Reading mutations in an antibody against an ABM domain-containing protein

The target is an ABM domain-containing protein with this sequence: MSVVRIVRFKADPADTEEMLVRRAAMVDVVRAKVPGLVEARLSRLEDGTWMDQWHYRTPEDAAAAVADADRHPEVRAAFALVTDPVGEMAEIVDVR

The starting antibody Fv, numbered sequentially along each of its VH and VL chains: VH: EVQLVESGGGLVQPGGSLRLSCAASGFKLKLLSMSWVRQAPGKGLEWVSVINMLGETKYADSVKGRFTISRHNSKNTLYLQMNSLRAEDTAVYYCARGIDDINVWGQGTTVTVSS VL: DIVMTQSPSFLSASVGDRVTITCRASQGVDSKNLAWYQQKPGKAPKLLIYAASTLQSGVPSRFSGSGSGTEFTLTISSLQPEDFATYYCQQYSLNLIITFGQGTKLEIK

The two are predicted to dock like this:
Amino acid sequence: MSVVRIVRFKADPADTEEMLVRRAAMVDVVRAKVPGLVEARLSRLEDGTWMDQWHYRTPEDAAAAVADADRHPEVRAAFALVTDPVGEMAEIVDVR
Amino acid sequence: EVQLVESGGGLVQPGGSLRLSCAASGFKLKLLSMSWVRQAPGKGLEWVSVINMLGETKYADSVKGRFTISRHNSKNTLYLQMNSLRAEDTAVYYCARGIDDINVWGQGTTVTVSS
Amino acid sequence: DIVMTQSPSFLSASVGDRVTITCRASQGVDSKNLAWYQQKPGKAPKLLIYAASTLQSGVPSRFSGSGSGTEFTLTISSLQPEDFATYYCQQYSLNLIITFGQGTKLEIK
């Protein structure tokens, strides 16, 4: 059963380009350690809040991705530009 | 110097509430997972709660629904809001950096739940 | 939940002895997520070993860890007077579930 981790966060608009560069490096590191990461989709809501959706093949893949995430400098570098992250897990029920 | 300092412990009646604070220095709290671990008098260590760098939280079953872990990143401070306190919540509460390789602990703050 | 059971719960030994403490998990535990702690009375715990066998910086080399699956051991090759303490194993599982063993109290004869 595939799942998505949804993280809502804020970031300084002036940091957007650097945040995207650091996010790309973070995604690469996580995908290398967890091949079950299918897609990482970042959206911006109308109020400027960011919504990041990380699609994993299994709940176990999603758990493995965060288990030691803070030990990776690429992950810490990306999160240094992020404020007030709030995460939740959801089951993917339908994709077309 | 990396340091964690807990505060906010004290004596409280059953059913009461208390908020523990943990001030971090020497590192940025938002970049790491943070835990609360407690130890009742004469007993072993018991994990209470964790918050990871994504803001995801987990709780031991014994405290779920009553305790809330949170953090204030600009103040570099971790919190534990404890509601509906019971006698079995009496313990020393440690703030800890990490999950399974906890190498930085606070000194602990004592919570006593008694009438 | 994964239950961590330590044996023995209480151990009396002499300075110079080789001491072995066992931690058994109720289900398989990833070695990378298994740690050992030392706690002296009135003090916060101190990390000794993480990832089942990796010695934490500043911990004497007489301490070692091994094991995999459901059984892990902490060994003190030559017990010293300062090793009087209670020892805990700790596992971390998927979904951030953390449990400690009940502890092993080590006293000198």

All structures and effects on binding here are computed predictions, not measurements.

What happens with VL L94S, which replaces a leucine resting against target E60 and A63? Predicted binding is about the same, and the starting design remains the parent. The serine only grazes target P59 and A63, so the leucine's packing seems to contribute little.

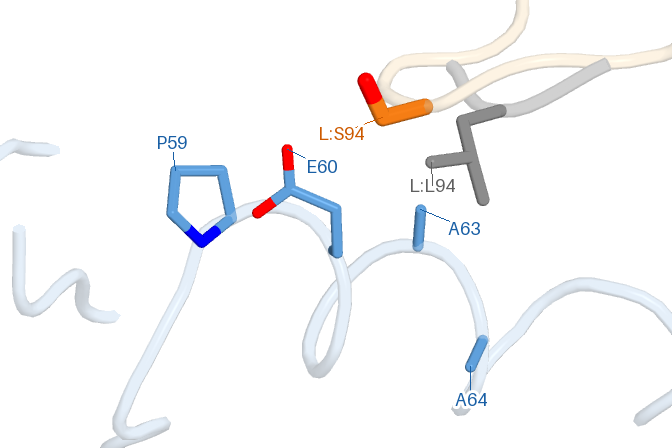
VL L94S near target P59, E60, A63 and A64, with the old side chain in gray, the new one in orange and target residues in blue. Only one of the repeated predictions is pictured each time, with dashes for its possible hydrogen bonds; the description keeps to bonds found in a majority of the models.

VH E56 lies against target R5 and G87 and forms a salt bridge with R5. What does VH E56R do? It is expected to hurt and is dropped. The complex no longer has a reliable predicted arrangement, plausibly because the mutation replaces an attractive charge pair with two positive charges.

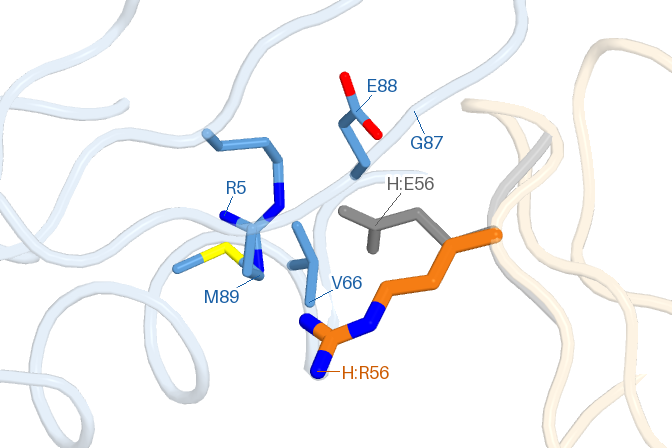
VH E56R, overlaid on the parent's pose, with target R5, G87 and E88.

How about VH I99V, at a residue that just brushes target A67? The prediction is essentially unchanged, and the parent stays. Valine brushes A67 too, so the missing methyl group probably had little to do. Elsewhere, VH E56 loses its packing against target R5.

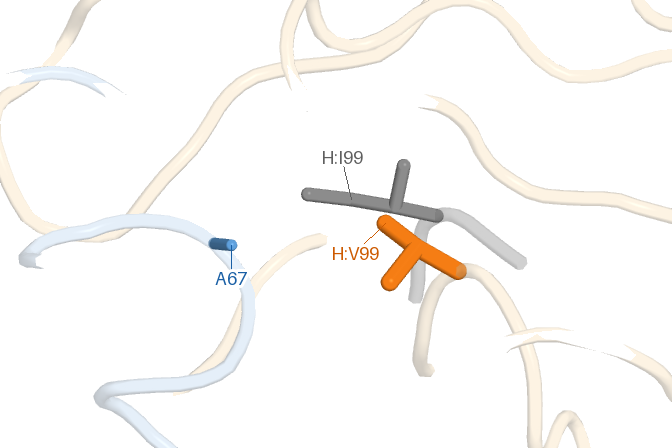
VH I99V beside target A67.

Does VL L94V change anything, given the leucine's contacts with target E60 and A63? It comes out level and is not kept. Valine retains both contacts and adds target P59, while VL Y92 gains target A63 and VH M53 loses target D70. The rearrangement appears to bring no net benefit.

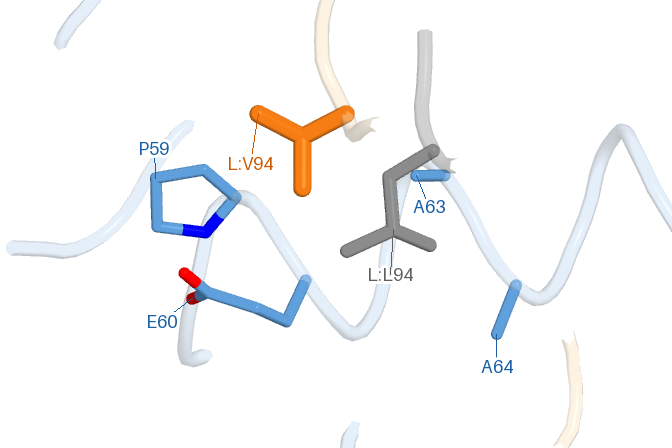
VL L94V with target P59, E60, A63 and A64.

VL S93 has no consistent contact with the target. What follows from VL S93N? Predicted binding holds steady, as does the parent. Asparagine finds no lasting partner either, which probably explains the indifference.

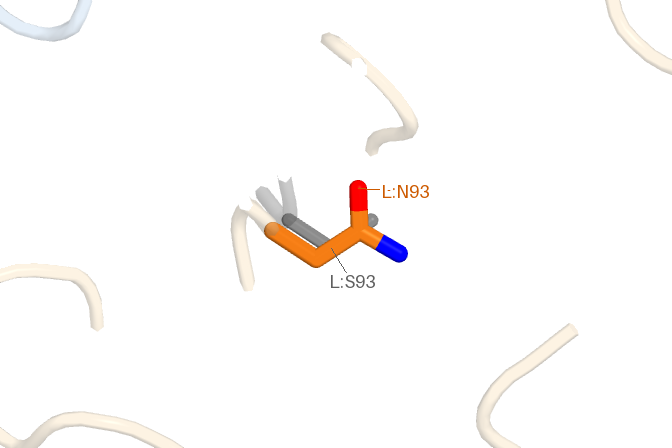
VL S93N, with no target residue near enough to be drawn.

VH L54 nestles against target R5, V7 and F79, and its backbone hydrogen-bonds to that of target G87. How does VH L54I fare? This candidate is a better predicted binder and becomes the parent. Isoleucine makes the same contacts, so they do not explain the gain. Its branching next to the backbone may suit pairing with a target strand.

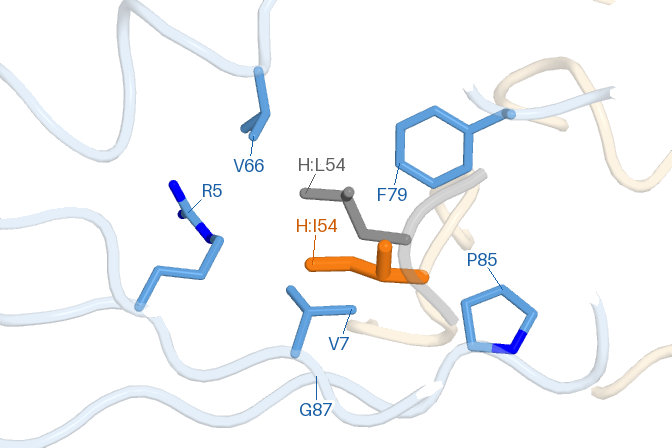
VH L54I among target R5, V7, F79 and G87.

What is the effect of VH D101G, which removes a salt bridge to target R71? The computed effect is neutral, and the aspartate stays. Glycine hardly reaches R71. Neighboring VH D100 also pairs with that arginine in the starting design and may make one acid dispensable.

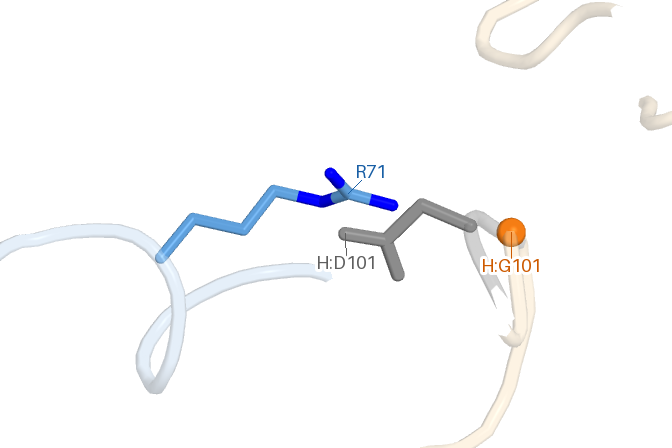
VH D101G beside target R71.

VH E56 forms its salt bridge with target R5, and VL Y92 leans on target A67. Where does VH E56Q + VL Y92F land? It comes out behind in the prediction and is discarded. Neither new residue can be placed with confidence. Losing the negative charge would fit the result for VH E56R, but the missing tyrosine hydroxyl could also matter.

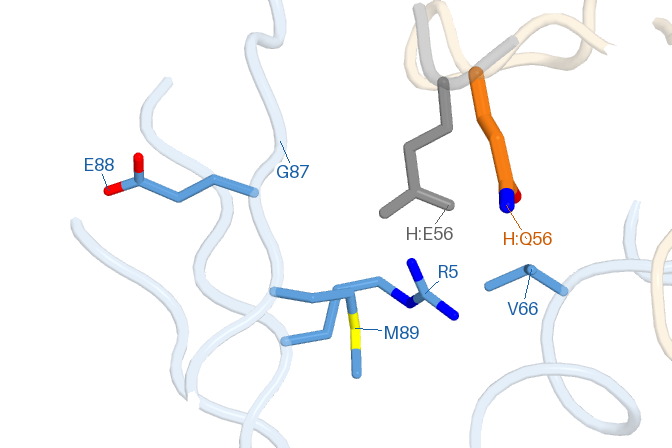
VH E56Q with target R5, G87 and E88.

What about VH L31N, where the leucine covers target F79 and A80? The candidate is a poorer predicted binder, so leucine remains. The modelled docking becomes uncertain, perhaps because a polar amide is an unsuitable partner for this hydrophobic patch.

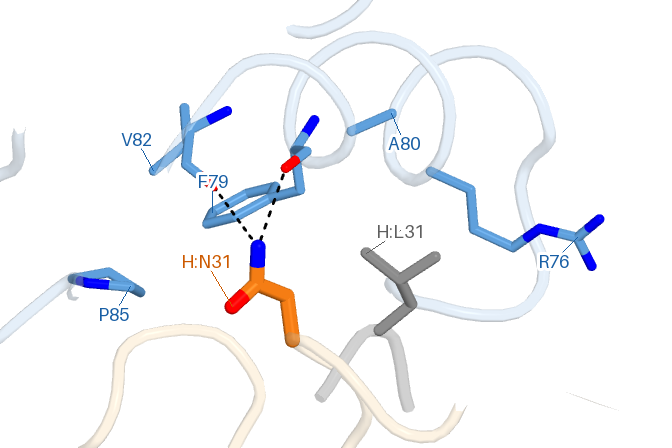
VH L31N near target R76, F79 and A80.

Next door, VH L32 sits against target D70. What does VH L32R bring? It is computed to be favorable and is carried forward. Arginine keeps that packing, hydrogen-bonds to the D70 backbone and extends to target R76. The added contacts apparently outweigh the closeness of two positive charges.

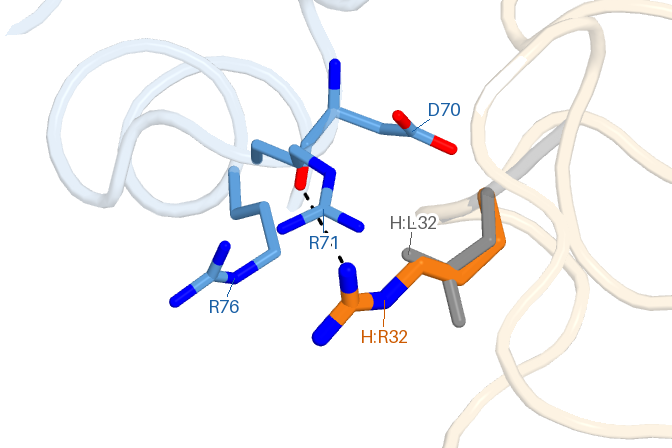
VH L32R with target D70, R71 and R76.

With that arginine touching target D70 and R76 and bonding to the D70 backbone, how does VH R32F compare? It comes out ahead in the prediction and becomes the parent. Phenylalanine gives up the hydrogen bond but still lies against both residues. A flat, neutral ring probably preserves the useful reach without repelling R76.

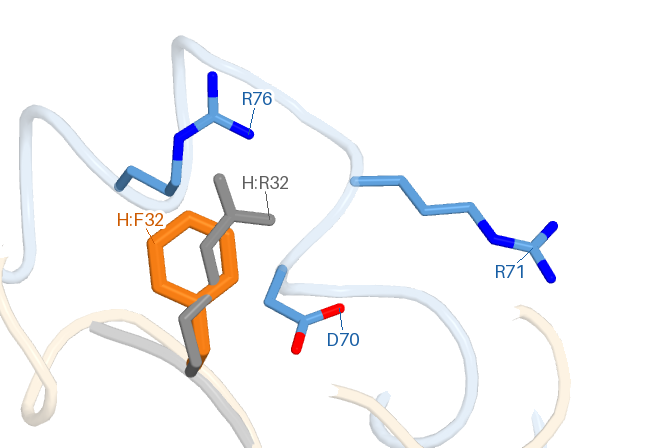
VH R32F with target D70, R71 and R76.

VH I54 contacts target R5, V7, F79 and G87, while VH D101 packs and pairs with target R71. What comes of VH I54H + VH D101Y? The pair is expected to hurt badly and is set aside. No dependable pose emerges. Since glycine is tolerated at VH 101, a polar ring in the largely hydrophobic site at VH 54 is a reasonable suspect, though tyrosine's bulk could also be responsible.

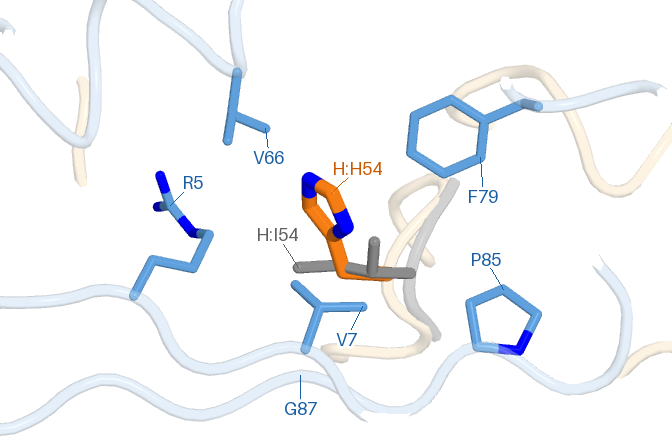
VH I54H, overlaid on the parent's pose, with target R5, V7, F79 and G87.

VH M53 rests on target D70, V75 and F79, and VH D100 forms a salt bridge with target R71. How does VH M53S + VH D100Y turn out? It is a much poorer predicted binder, and the parent stands. Serine only skims target F79 and P85, and tyrosine hydrogen-bonds to target D68 in place of the bridge. VL Y50 also loses target R71, and VL L94 loses target A63. Lost hydrophobic packing, lost charge pairing or both could account for the drop.

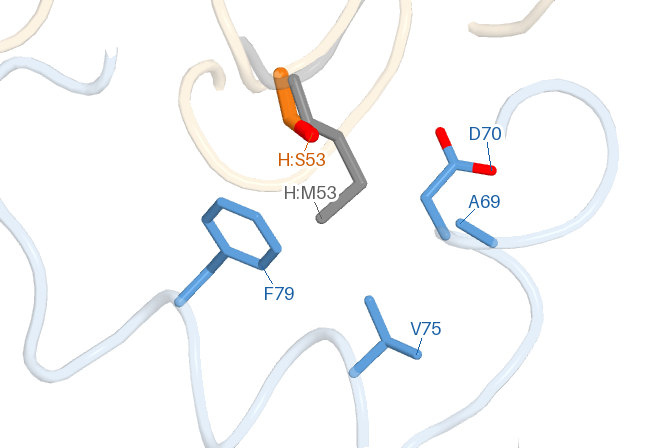
VH M53S with target A69, D70, V75 and F79.

VH S33 hydrogen-bonds through its backbone to target D70, and VL L94 now touches target E60, A63 and A64. What does VH S33N + VL L94S do? The combination is expected to help, and both mutations enter the parent. Asparagine keeps the backbone bond, packs against D70 and adds a hydrogen bond to the backbone of target V66. The serine sits against target P59 and E60. VL L94S alone was neutral, which points toward the asparagine, although that comparison used an earlier parent.

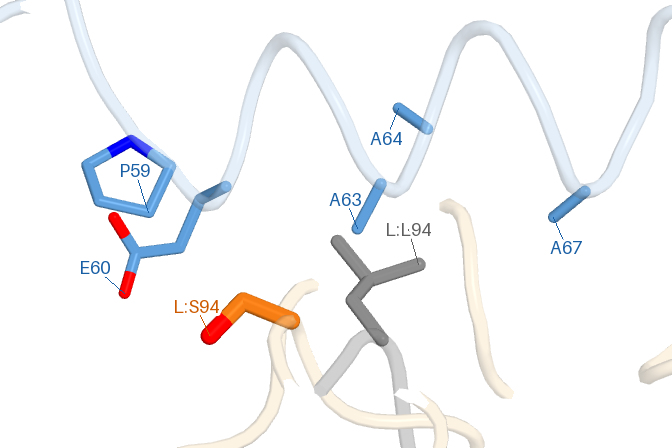
VL L94S with target P59, E60, A63, A64 and A67.

What happens when VH F32I replaces the ring lying across target D70 and R76? The mutation is computed to be strongly unfavorable, and phenylalanine stays. Isoleucine touches only D70. Although VH E56 regains packing on target R5, VH L31 loses target A80, VH I54 loses its packing on target G87, and VL Y50 loses target R71. Like the original leucine, isoleucine falls short of R76, and its branching may also unsettle the loop.

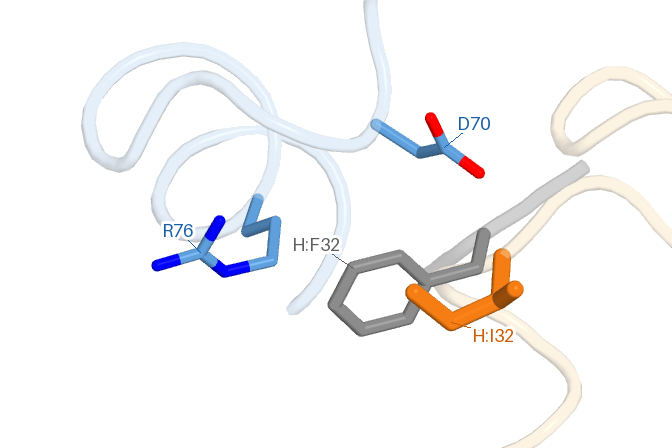
VH F32I with target D70 and R76.

VH G55 makes only glancing contact with target P85. How does VH G55R perform? It is a better predicted binder and becomes the parent. Arginine hydrogen-bonds to the P85 backbone, while VH K30 gains a bond to the backbone of target A80 and VH E56 packs on target R5. The new bond may steady this stretch of the interface.

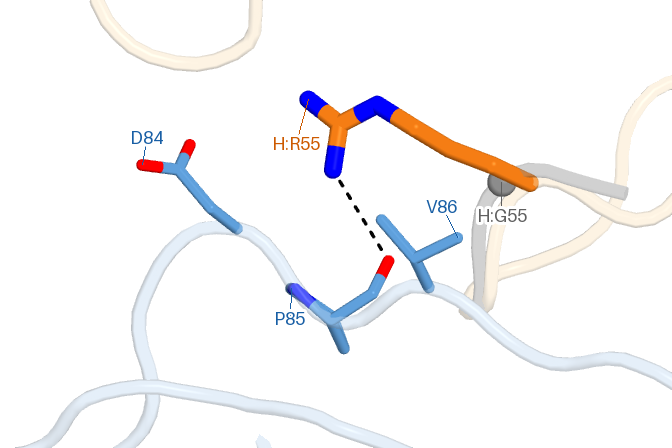
VH G55R beside target D84, P85 and V86.

In this parent, VL S94 scarcely meets target E60 and A63. What difference does VL S94Y make? The prediction barely moves, so serine is retained. Tyrosine packs against E60, but leucine, valine, serine and tyrosine all behaving alike suggests that little depends on this position.

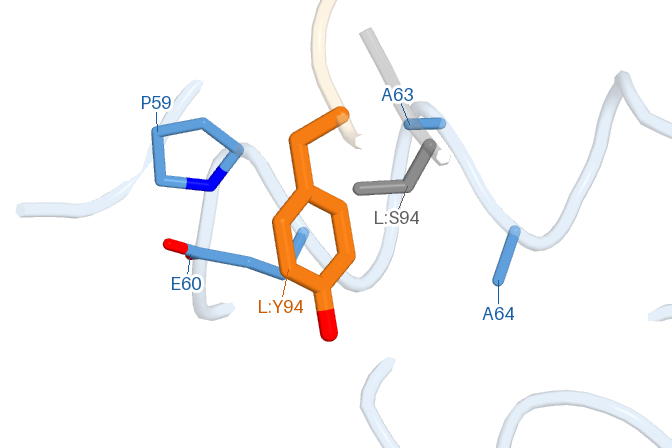
VL S94Y with target P59, E60, A63 and A64.

The best design carries VH L32F + VH S33N + VH L54I + VH G55R + VL L94S. It is a far better predicted binder than the start, with a confidently modelled interface. Its sequence is: VH: EVQLVESGGGLVQPGGSLRLSCAASGFKLKLFNMSWVRQAPGKGLEWVSVINMIRETKYADSVKGRFTISRHNSKNTLYLQMNSLRAEDTAVYYCARGIDDINVWGQGTTVTVSS VL: DIVMTQSPSFLSASVGDRVTITCRASQGVDSKNLAWYQQKPGKAPKLLIYAASTLQSGVPSRFSGSGSGTEFTLTISSLQPEDFATYYCQQYSSNLIITFGQGTKLEIK

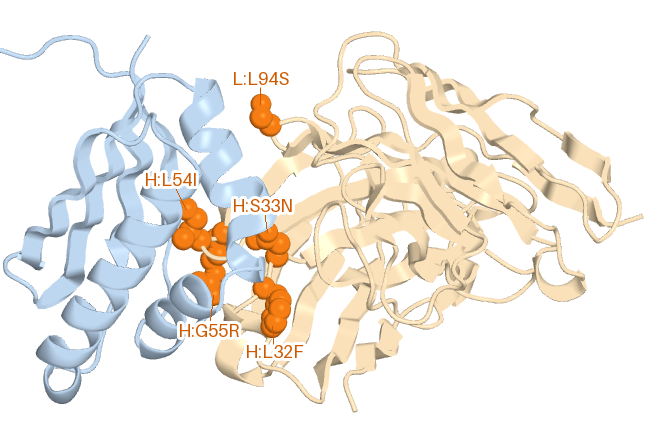
The final complex, with the target in pale blue, the binder in pale orange and the side chains that differ from the start as orange spheres.

What does this target want from a binder? The predictions favor an interface carried mainly by the first two VH loops, with hydrophobic side chains gathered around target F79. Leucine at VH 31 covers F79 and A80, and isoleucine at VH 54 fits against target V7 and F79 while its backbone pairs with target G87. Methionine at VH 53 covers target V75 and F79, though its contribution is never isolated. At VH 32, the preference is for a side chain that spans target D70 and R76, with phenylalanine ahead of arginine.

Around that core, the predictions favor polar groups with specific partners: glutamate at VH 56 opposite target R5, arginine at VH 55 and lysine at VH 30 bonding to the target backbone, and probably asparagine at VH 33 against target D70. An acid facing target R71 is retained, although VH D101 can be lost with little computed cost. VH 99, VL 93 and VL 94 tolerate the substitutions tried.

The predictions argue against a positive charge facing target R5, asparagine at VH 31 and isoleucine at VH 32. Polar replacements at VH 53 and VH 54, tyrosine at VH 100 or VH 101, and VH E56Q or VL Y92F also warrant caution, though each is seen only as half of an unfavorable pair.